Researcher: The target is the tRNA threonylcarbamoyladenosine biosynthesis protein TsaE from Vulcanimicrobiota bacterium: MECDLGHLTLSLPDADATRALGARLAAACPPGTLILLRGPLGAGKTTLVEGVVHALGAGHAASPTFVIAREYAGGSMPVSHLDLYRLEDPREVEDLDLGAYLRADGITLVEWPDRAPGEWPADRIEVELSIDGHGRKADVTIFGALAPIVAIDHVAAS

The starting design is a 64-residue minibinder: SRKYRAPLSARERARIFMLLILLDPEDGRELVRIAREENLTFDELVEVARERGIEVDLSKVPPR

In silico complex, binder last:
Amino acid sequence: MECDLGHLTLSLPDADATRALGARLAAACPPGTLILLRGPLGAGKTTLVEGVVHALGAGHAASPTFVIAREYAGGSMPVSHLDLYRLEDPREVEDLDLGAYLRADGITLVEWPDRAPGEWPADRIEVELSIDGHGRKADVTIFGALAPIVAIDHVAAS
Amino acid sequence: SRKYRAPLSARERARIFMLLILLDPEDGRELVRIAREENLTFDELVEVARERGIEVDLSKVPPR
Repeated sequence: MECDLGHLTLSLPDADATRALGARLAAACPPGTLILLRGPLGAGKTTLVEGVVHALGAGHAASPTFVIAREYAGGSMPVSHLDLYRLEDPREVEDLDLGAYLRADGITLVEWPDRAPGEWPADRIEVELSIDGHGRKADVTIFGALAPIVAIDHVAAS
Repeated sequence: SRKYRAPLSARERARIFMLLILLDPEDGRELVRIAREENLTFDELVEVARERGIEVDLSKVPPR
């Protein structure tokens, strides 16, 4: 069984709190971070992604694969947002090169990651959002080695 | 100025990450900048935060 390096439980009383968690993740995550987002429909996965994108100052970029992936650029670092909700047939996974969407230079967020089992590297953050009364609860778990904080943005070498 | 130090372990980096996601994003970005420049440990980063008047709730961060 895979061992984590740490776990936090956070209370999210409303959607603004979910967006704020996104903003905190954006501030704390180095380039190369993969975030897997779990939880039922309506738990706030997309709201959290919006918080990340907004905090980084990124805007959407043209992408030929709008069905499962949305790319954001122009901010502090790029963001790839994959939503695998509609990925029902395991053979469709073989036709997709999901590894191509994993960013070394920014953050990759994946909704419904269990639709593509076995596709995700060991070094990752998992966020499970759950309904908790009138709000939500976020369980944040760190697996494997996060990239060093000092690995962000070099102005040297092109 | 940068100090000569051993690289932080994956567990230490995870503890720092957990601290940072408990902070307001502006405070988190400020501490990331300082931690990068000084190669700070978790305990040193907490000390810096307190010196800067940044409130830190350590009860939610797992121990070493």

How does it sit?

Modeller: The structures and binding effects discussed here are all computed predictions, not measurements. The binder's first helix lays Ala14, Phe17, Met18 and Ile21 across a mostly hydrophobic surface, between target strand residues Leu5, Leu8, Val140 and Ile142 and target helix residues Arg24, Leu25 and Ala28. Pro25 and Arg29, in the binder's second helix, also lean on that target helix.

Researcher: The first candidate has I21Y, P25W and R36V. What do those positions touch?

Modeller: Ile21 nestles among target Leu8, Arg24, Leu25 and Val140, Pro25 meets target Ala23 and Arg24, and Arg36 grazes target Val150. Together the replacements are predicted to weaken binding greatly. No reliable pose emerges, perhaps because the aromatic rings crowd sites that held smaller side chains.

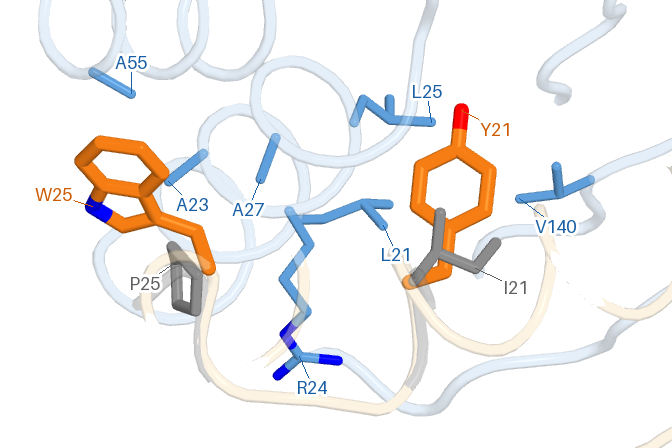
I21Y and P25W overlaid on the earlier pose near target Arg24 and Leu25, with old side chains gray, new ones orange and target residues blue. The close-ups each come from a single predicted structure, whose polar contacts are dashed; the text counts only contacts that most of the models share.

Researcher: What about D24P, at a loop aspartate with no stable target contact?

Modeller: It is predicted to be helpful, and this candidate becomes the incumbent, the design that further replacements build on. Pro24 only brushes target Arg24, while Phe17 gains contact with target Leu25. Proline restricts the backbone, so it may steady the turn between the binder's helices.

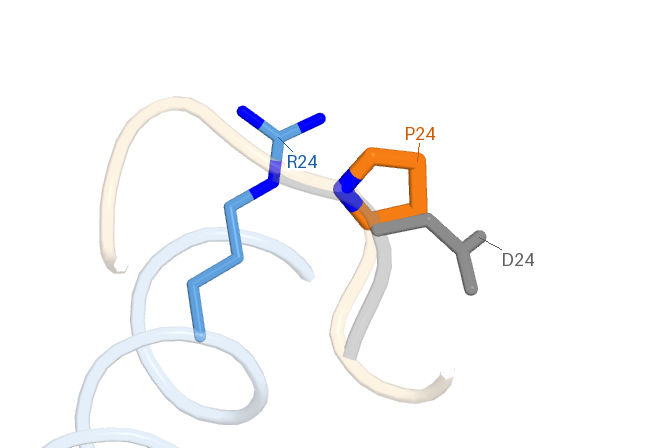
D24P beside target Arg24.

Researcher: Next come A10L, R13G and I21A, all in the first helix.

Modeller: Ala10 touches target Ala145, Arg13 meets target Pro148 and hydrogen-bonds to the backbone of target Leu146, and Ile21 sits by target Leu8 and Leu25. The set is predicted to be highly deleterious, with no dependable placement. Glycine may loosen the helix while alanine gives up hydrophobic packing, but their effects cannot be separated.

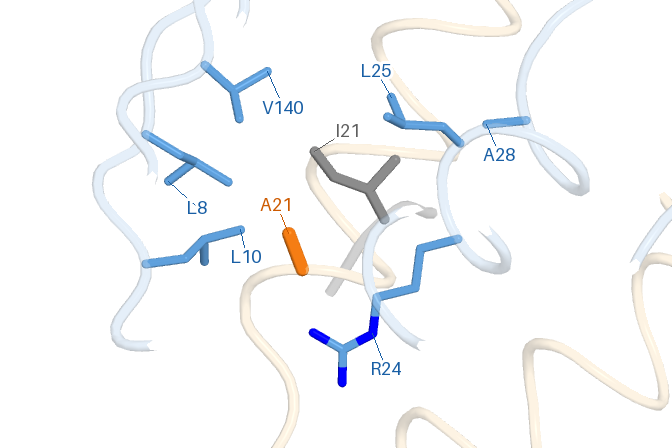
I21A among target Leu8, Arg24, Leu25 and Val140.

Researcher: And F17L with L23Q and P25N?

Modeller: Phe17 lies against target Leu25, Ala28, Cys29, Ile125, Ile142 and Leu146. The binder's Leu23 backbone hydrogen-bonds to target Arg24, which Pro25 also touches. This combination is predicted to weaken binding severely. The pose becomes uncertain, possibly because leucine underfills the ring's pocket and two nonpolar residues turn polar.

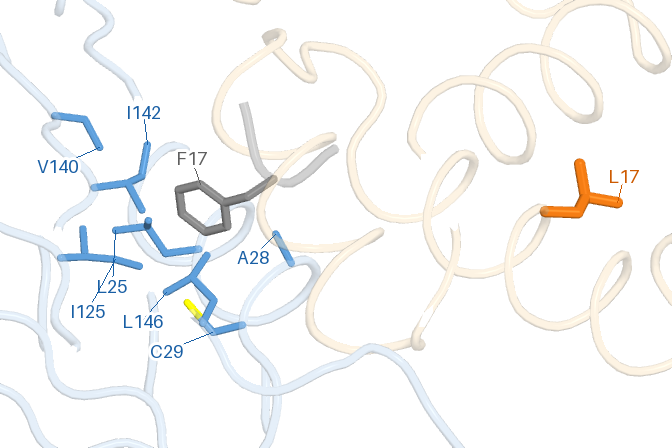
F17L overlaid on the earlier pose near target Leu25, Cys29 and Ile125.

Researcher: How do R11Y and R36W fare? Arg11 skims target Asp4 and Leu5, and Arg36 rests on target Ile149.

Modeller: The pair is predicted to be harmful. Tyr11 merely grazes target Leu5, Trp36 does the same at target Val150, and Arg13 leaves target Pro148. The rings seem to bury too little surface to repay the lost packing.

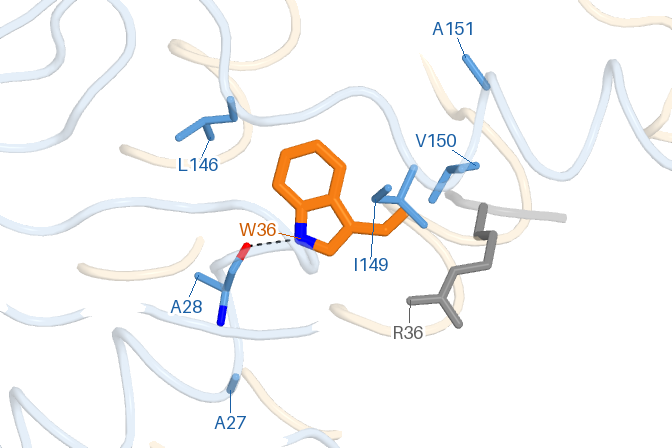
R36W near target Ile149 and Val150.

Researcher: Consider M18Y with V56L. Met18 covers target Gly6, Leu8 and Ile142, while the binder's loop residue Val56 has no lasting contact.

Modeller: They are predicted to be roughly neutral, so the incumbent stays. Tyr18 hydrogen-bonds to the backbones of target Gly6 and Ile142 and packs more widely, while Leu56 remains unengaged. However, Ala10 and Arg13 lose their hold on the target loop around Leu146, which may cancel the gains.

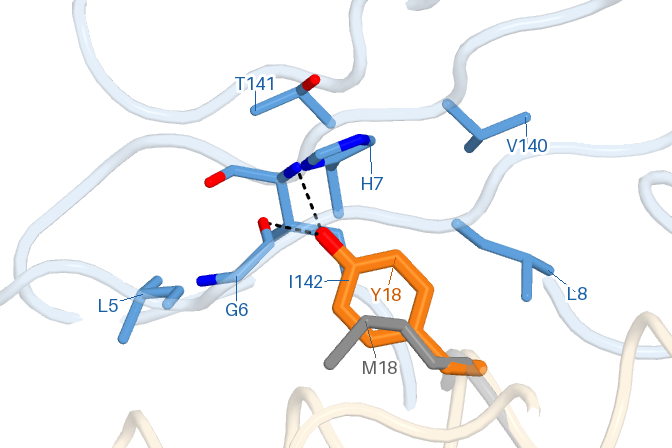
M18Y beside target Gly6, Leu8 and Ile142.

Researcher: What of I16F and P62L? Ile16 lightly touches target Ile149, and Pro62 just reaches target His7 and Leu8.

Modeller: These replacements are predicted to weaken binding. Phe16 settles on target Ile149 and Arg64 on target His7, but Leu62 makes no steady contact and the binder shifts. The larger ring may nudge the helix out of a better position.

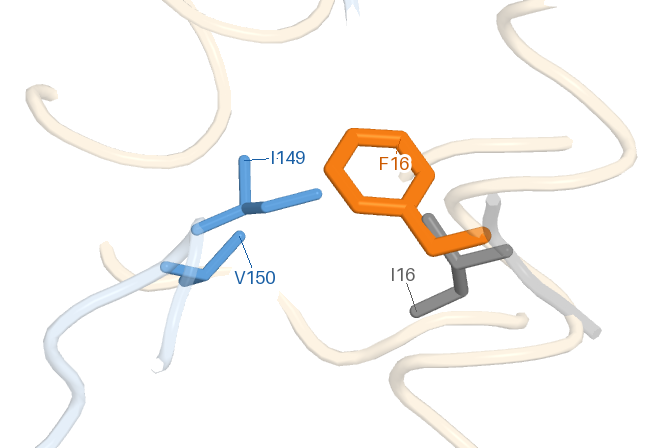
I16F near target Ile149 and Val150.

Researcher: Now I21V alone, trimming the side chain that meets target Leu8, Arg24, Leu25 and Val140.

Modeller: It is predicted to be harmless, but brings no clear gain and is not kept. Val21 retains only the contact with target Leu8. Apparently a slightly smaller branched, hydrophobic residue suffices here.

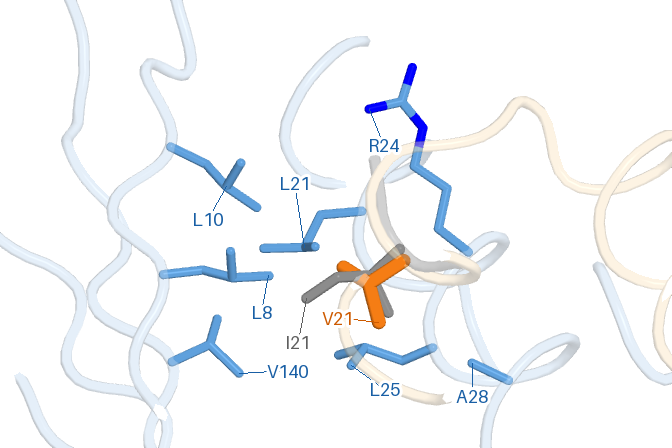
I21V among target Leu8, Arg24, Leu25 and Val140.

Researcher: Another candidate combines P7F, M18Y and L23V.

Modeller: Pro7 has no stable partner, Met18 lies on the target strands, and Leu23 makes its backbone hydrogen bond to target Arg24. The trio is predicted to strengthen binding and is carried forward. Tyr18 again bonds to the backbones of target Gly6 and Ile142, Phe7 stays unengaged, and Val23 only brushes target Arg24. Tyrosine plausibly suits a hydrophobic surface with accessible backbone groups, and this time Arg13 does not lose its hydrogen bond. Still, M18Y with V56L made little difference, so tyrosine cannot take sole credit.

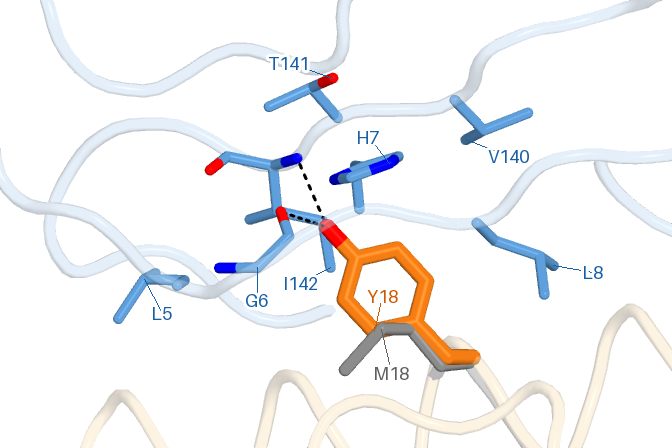
M18Y against target Gly6, His7, Val140 and Ile142.

Researcher: What happens with A14Y, where alanine sits on target Leu5?

Modeller: It is predicted to be very harmful. Yet Tyr14 touches target Leu5 and Ile142 and hydrogen-bonds to the backbone of target Gly144. Those contacts do not explain the result, though the helix may need a small residue here to lie close.

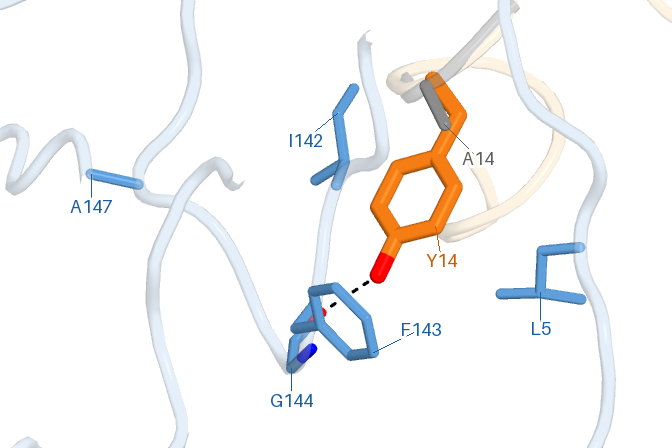
A14Y near target Leu5, Ile142 and Gly144.

Researcher: Take F17A, R36I and K60M. Phe17 occupies its pocket, Arg36 now rests on target Val150, and Lys60 skims the target strand around Leu8.

Modeller: This set is predicted to be deleterious. Ala17 touches target Ile149 instead of the pocket, and Ile21 loses target Arg24 and Val140. Ile36 finds target Ile152 and Met60 finds target Leu8, probably too little to replace the buried ring.

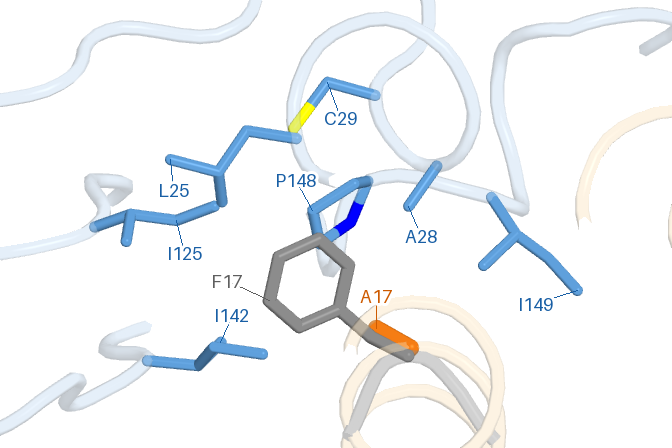
F17A with target Leu25, Ile125, Ile142 and Ile149.

Researcher: And A10W? In the incumbent, Ala10 contacts target Leu5.

Modeller: Tryptophan there is predicted to weaken binding. It lies on target Ala145 instead, and the binder's Leu8 trades target Val150 for target Ile152. The added bulk may disturb how this end of the helix sits.

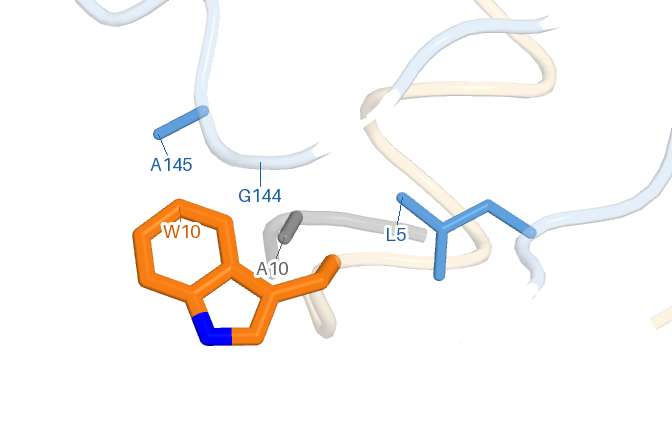
A10W near target Leu5 and Ala145.

Researcher: Next are L22A and N39Q. Leu22 presses on target Leu8, while Asn39 hardly reaches target Val150.

Modeller: Together they are predicted to weaken binding sharply, leaving no trustworthy pose. Losing the leucine's hydrophobic contact seems the likelier cause, although neither replacement appears alone.

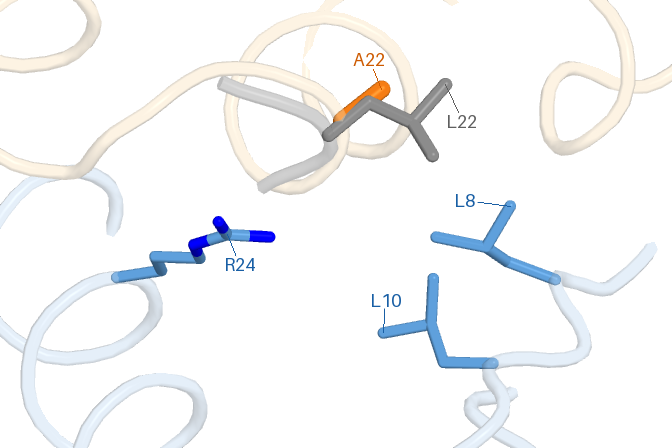
L22A overlaid on the earlier pose near target Leu8, Leu10 and Arg24.

Researcher: How about R13A, L20E and L22Y?

Modeller: Here Arg13 grazes the target loop around Pro148, Leu20 contacts target Ala28 and Ile149, and Leu22 meets target Leu8. The combination is predicted to be strongly deleterious. The binder cannot be placed confidently. A charged glutamate against nonpolar neighbours is one plausible cost, but the other replacements may contribute.

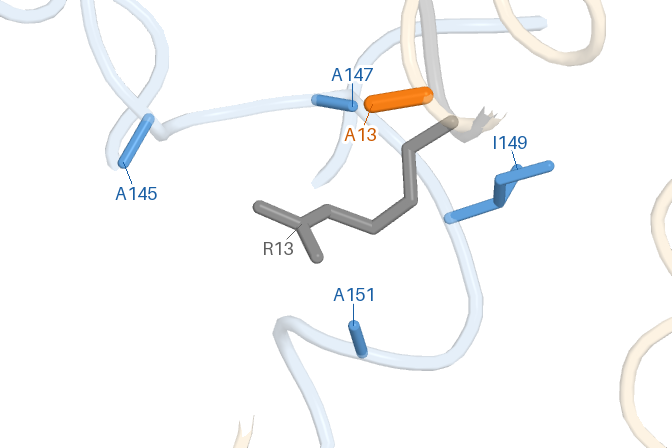
R13A overlaid on the earlier pose near target Ala145, Ala147 and Ile149.

Researcher: What do F17Y and Y18W do? Phe17 fills the pocket by target Ile125, and Tyr18 bonds to target Gly6 and Ile142.

Modeller: They are predicted to be severely harmful. The binder adopts a different pose, with Trp18 taking over much of that pocket and Tyr17 left grazing target Pro148. Perhaps the pocket disfavors a hydroxyl, while tryptophan cannot reproduce tyrosine's bonds to the strands.

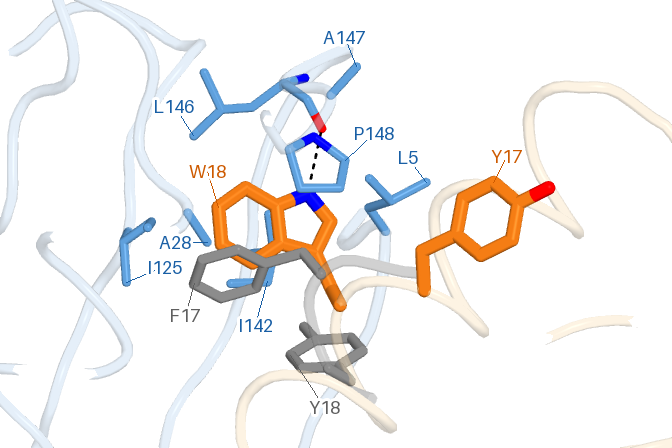
Y18W and F17Y near target Ile125, Ile142 and Pro148.

Researcher: In the second helix there are G28A and V32A. Gly28 has no steady contact, and Val32 lightly touches target Ala27, Ala28 and Ile149.

Modeller: The pair is predicted to be beneficial and joins the incumbent. Both new alanines brush target Ala27, and the one at position 28 also reaches target Arg24. Phe17 gains target Val140 and Pro25 gains target Ala20, though some peripheral contacts go, including Arg29 with target Ala27. Alanine favors helices more than glycine or valine does, so a steadier, better-seated helix is a reasonable guess.

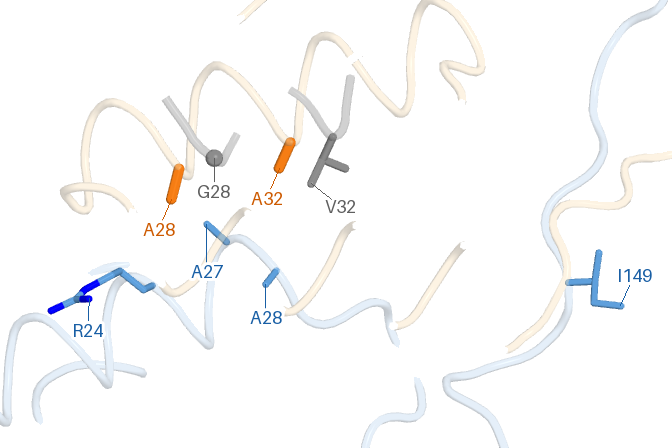
V32A and G28A near target Arg24, Ala27 and Ala28.

Researcher: And R2Y with R13W? Arg2 forms a salt bridge with target Asp153, and Arg13 hydrogen-bonds to the backbone of target Leu146.

Modeller: These are predicted to weaken binding. Tyr2 rests on target Ile152, and Trp13 on target Pro30 and Leu146, while Phe17 and Ile21 each lose some packing. The new nonpolar contacts apparently fail to compensate for the arginines' polar ones.

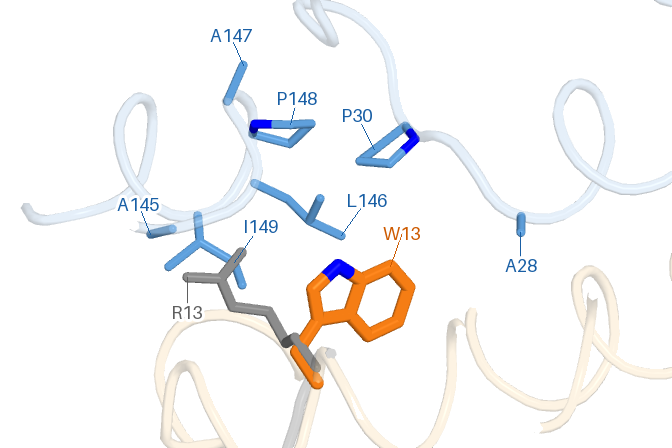
R13W near target Pro30 and Leu146.

Researcher: Which design comes out best overall?

Modeller: The one carrying P7F, M18Y, L23V, D24P, G28A and V32A, which has a confidently modelled interface and is predicted to bind far better than the start: SRKYRAFLSARERARIFYLLILVPPEDARELARIAREENLTFDELVEVARERGIEVDLSKVPPR

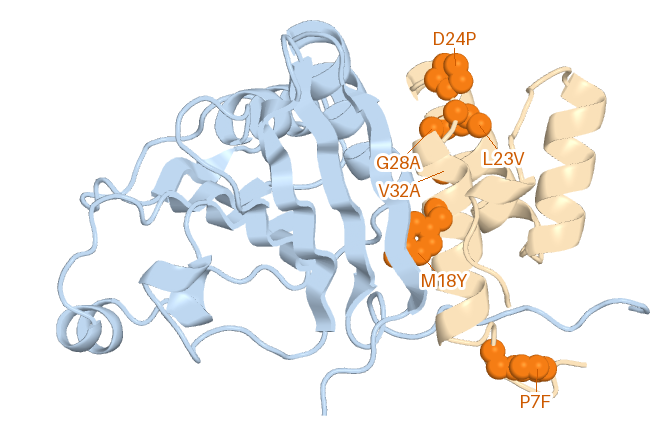
The whole final complex, with the target pale blue, the binder pale orange and side chains that differ from the start as orange spheres.

Researcher: So what does this target want from a binder?

Modeller: The predictions favor a helix with Phe17 in the hydrophobic pocket and Tyr18 bonding to the target's strand backbone. Around them they favor small residues at binder positions 10 and 14, isoleucine or valine at 21, and probably leucines at 20 and 22, with arginines at 2 and 13 for polar contacts. Proline at 24 and the alanine pair at 28 and 32 are predicted to help despite little direct contact. The predictions argue against large aromatics at 10 or 14 and, on the less specific evidence of combined replacements, against shrinking Phe17, putting charge at 20, or crowding 21 and 25.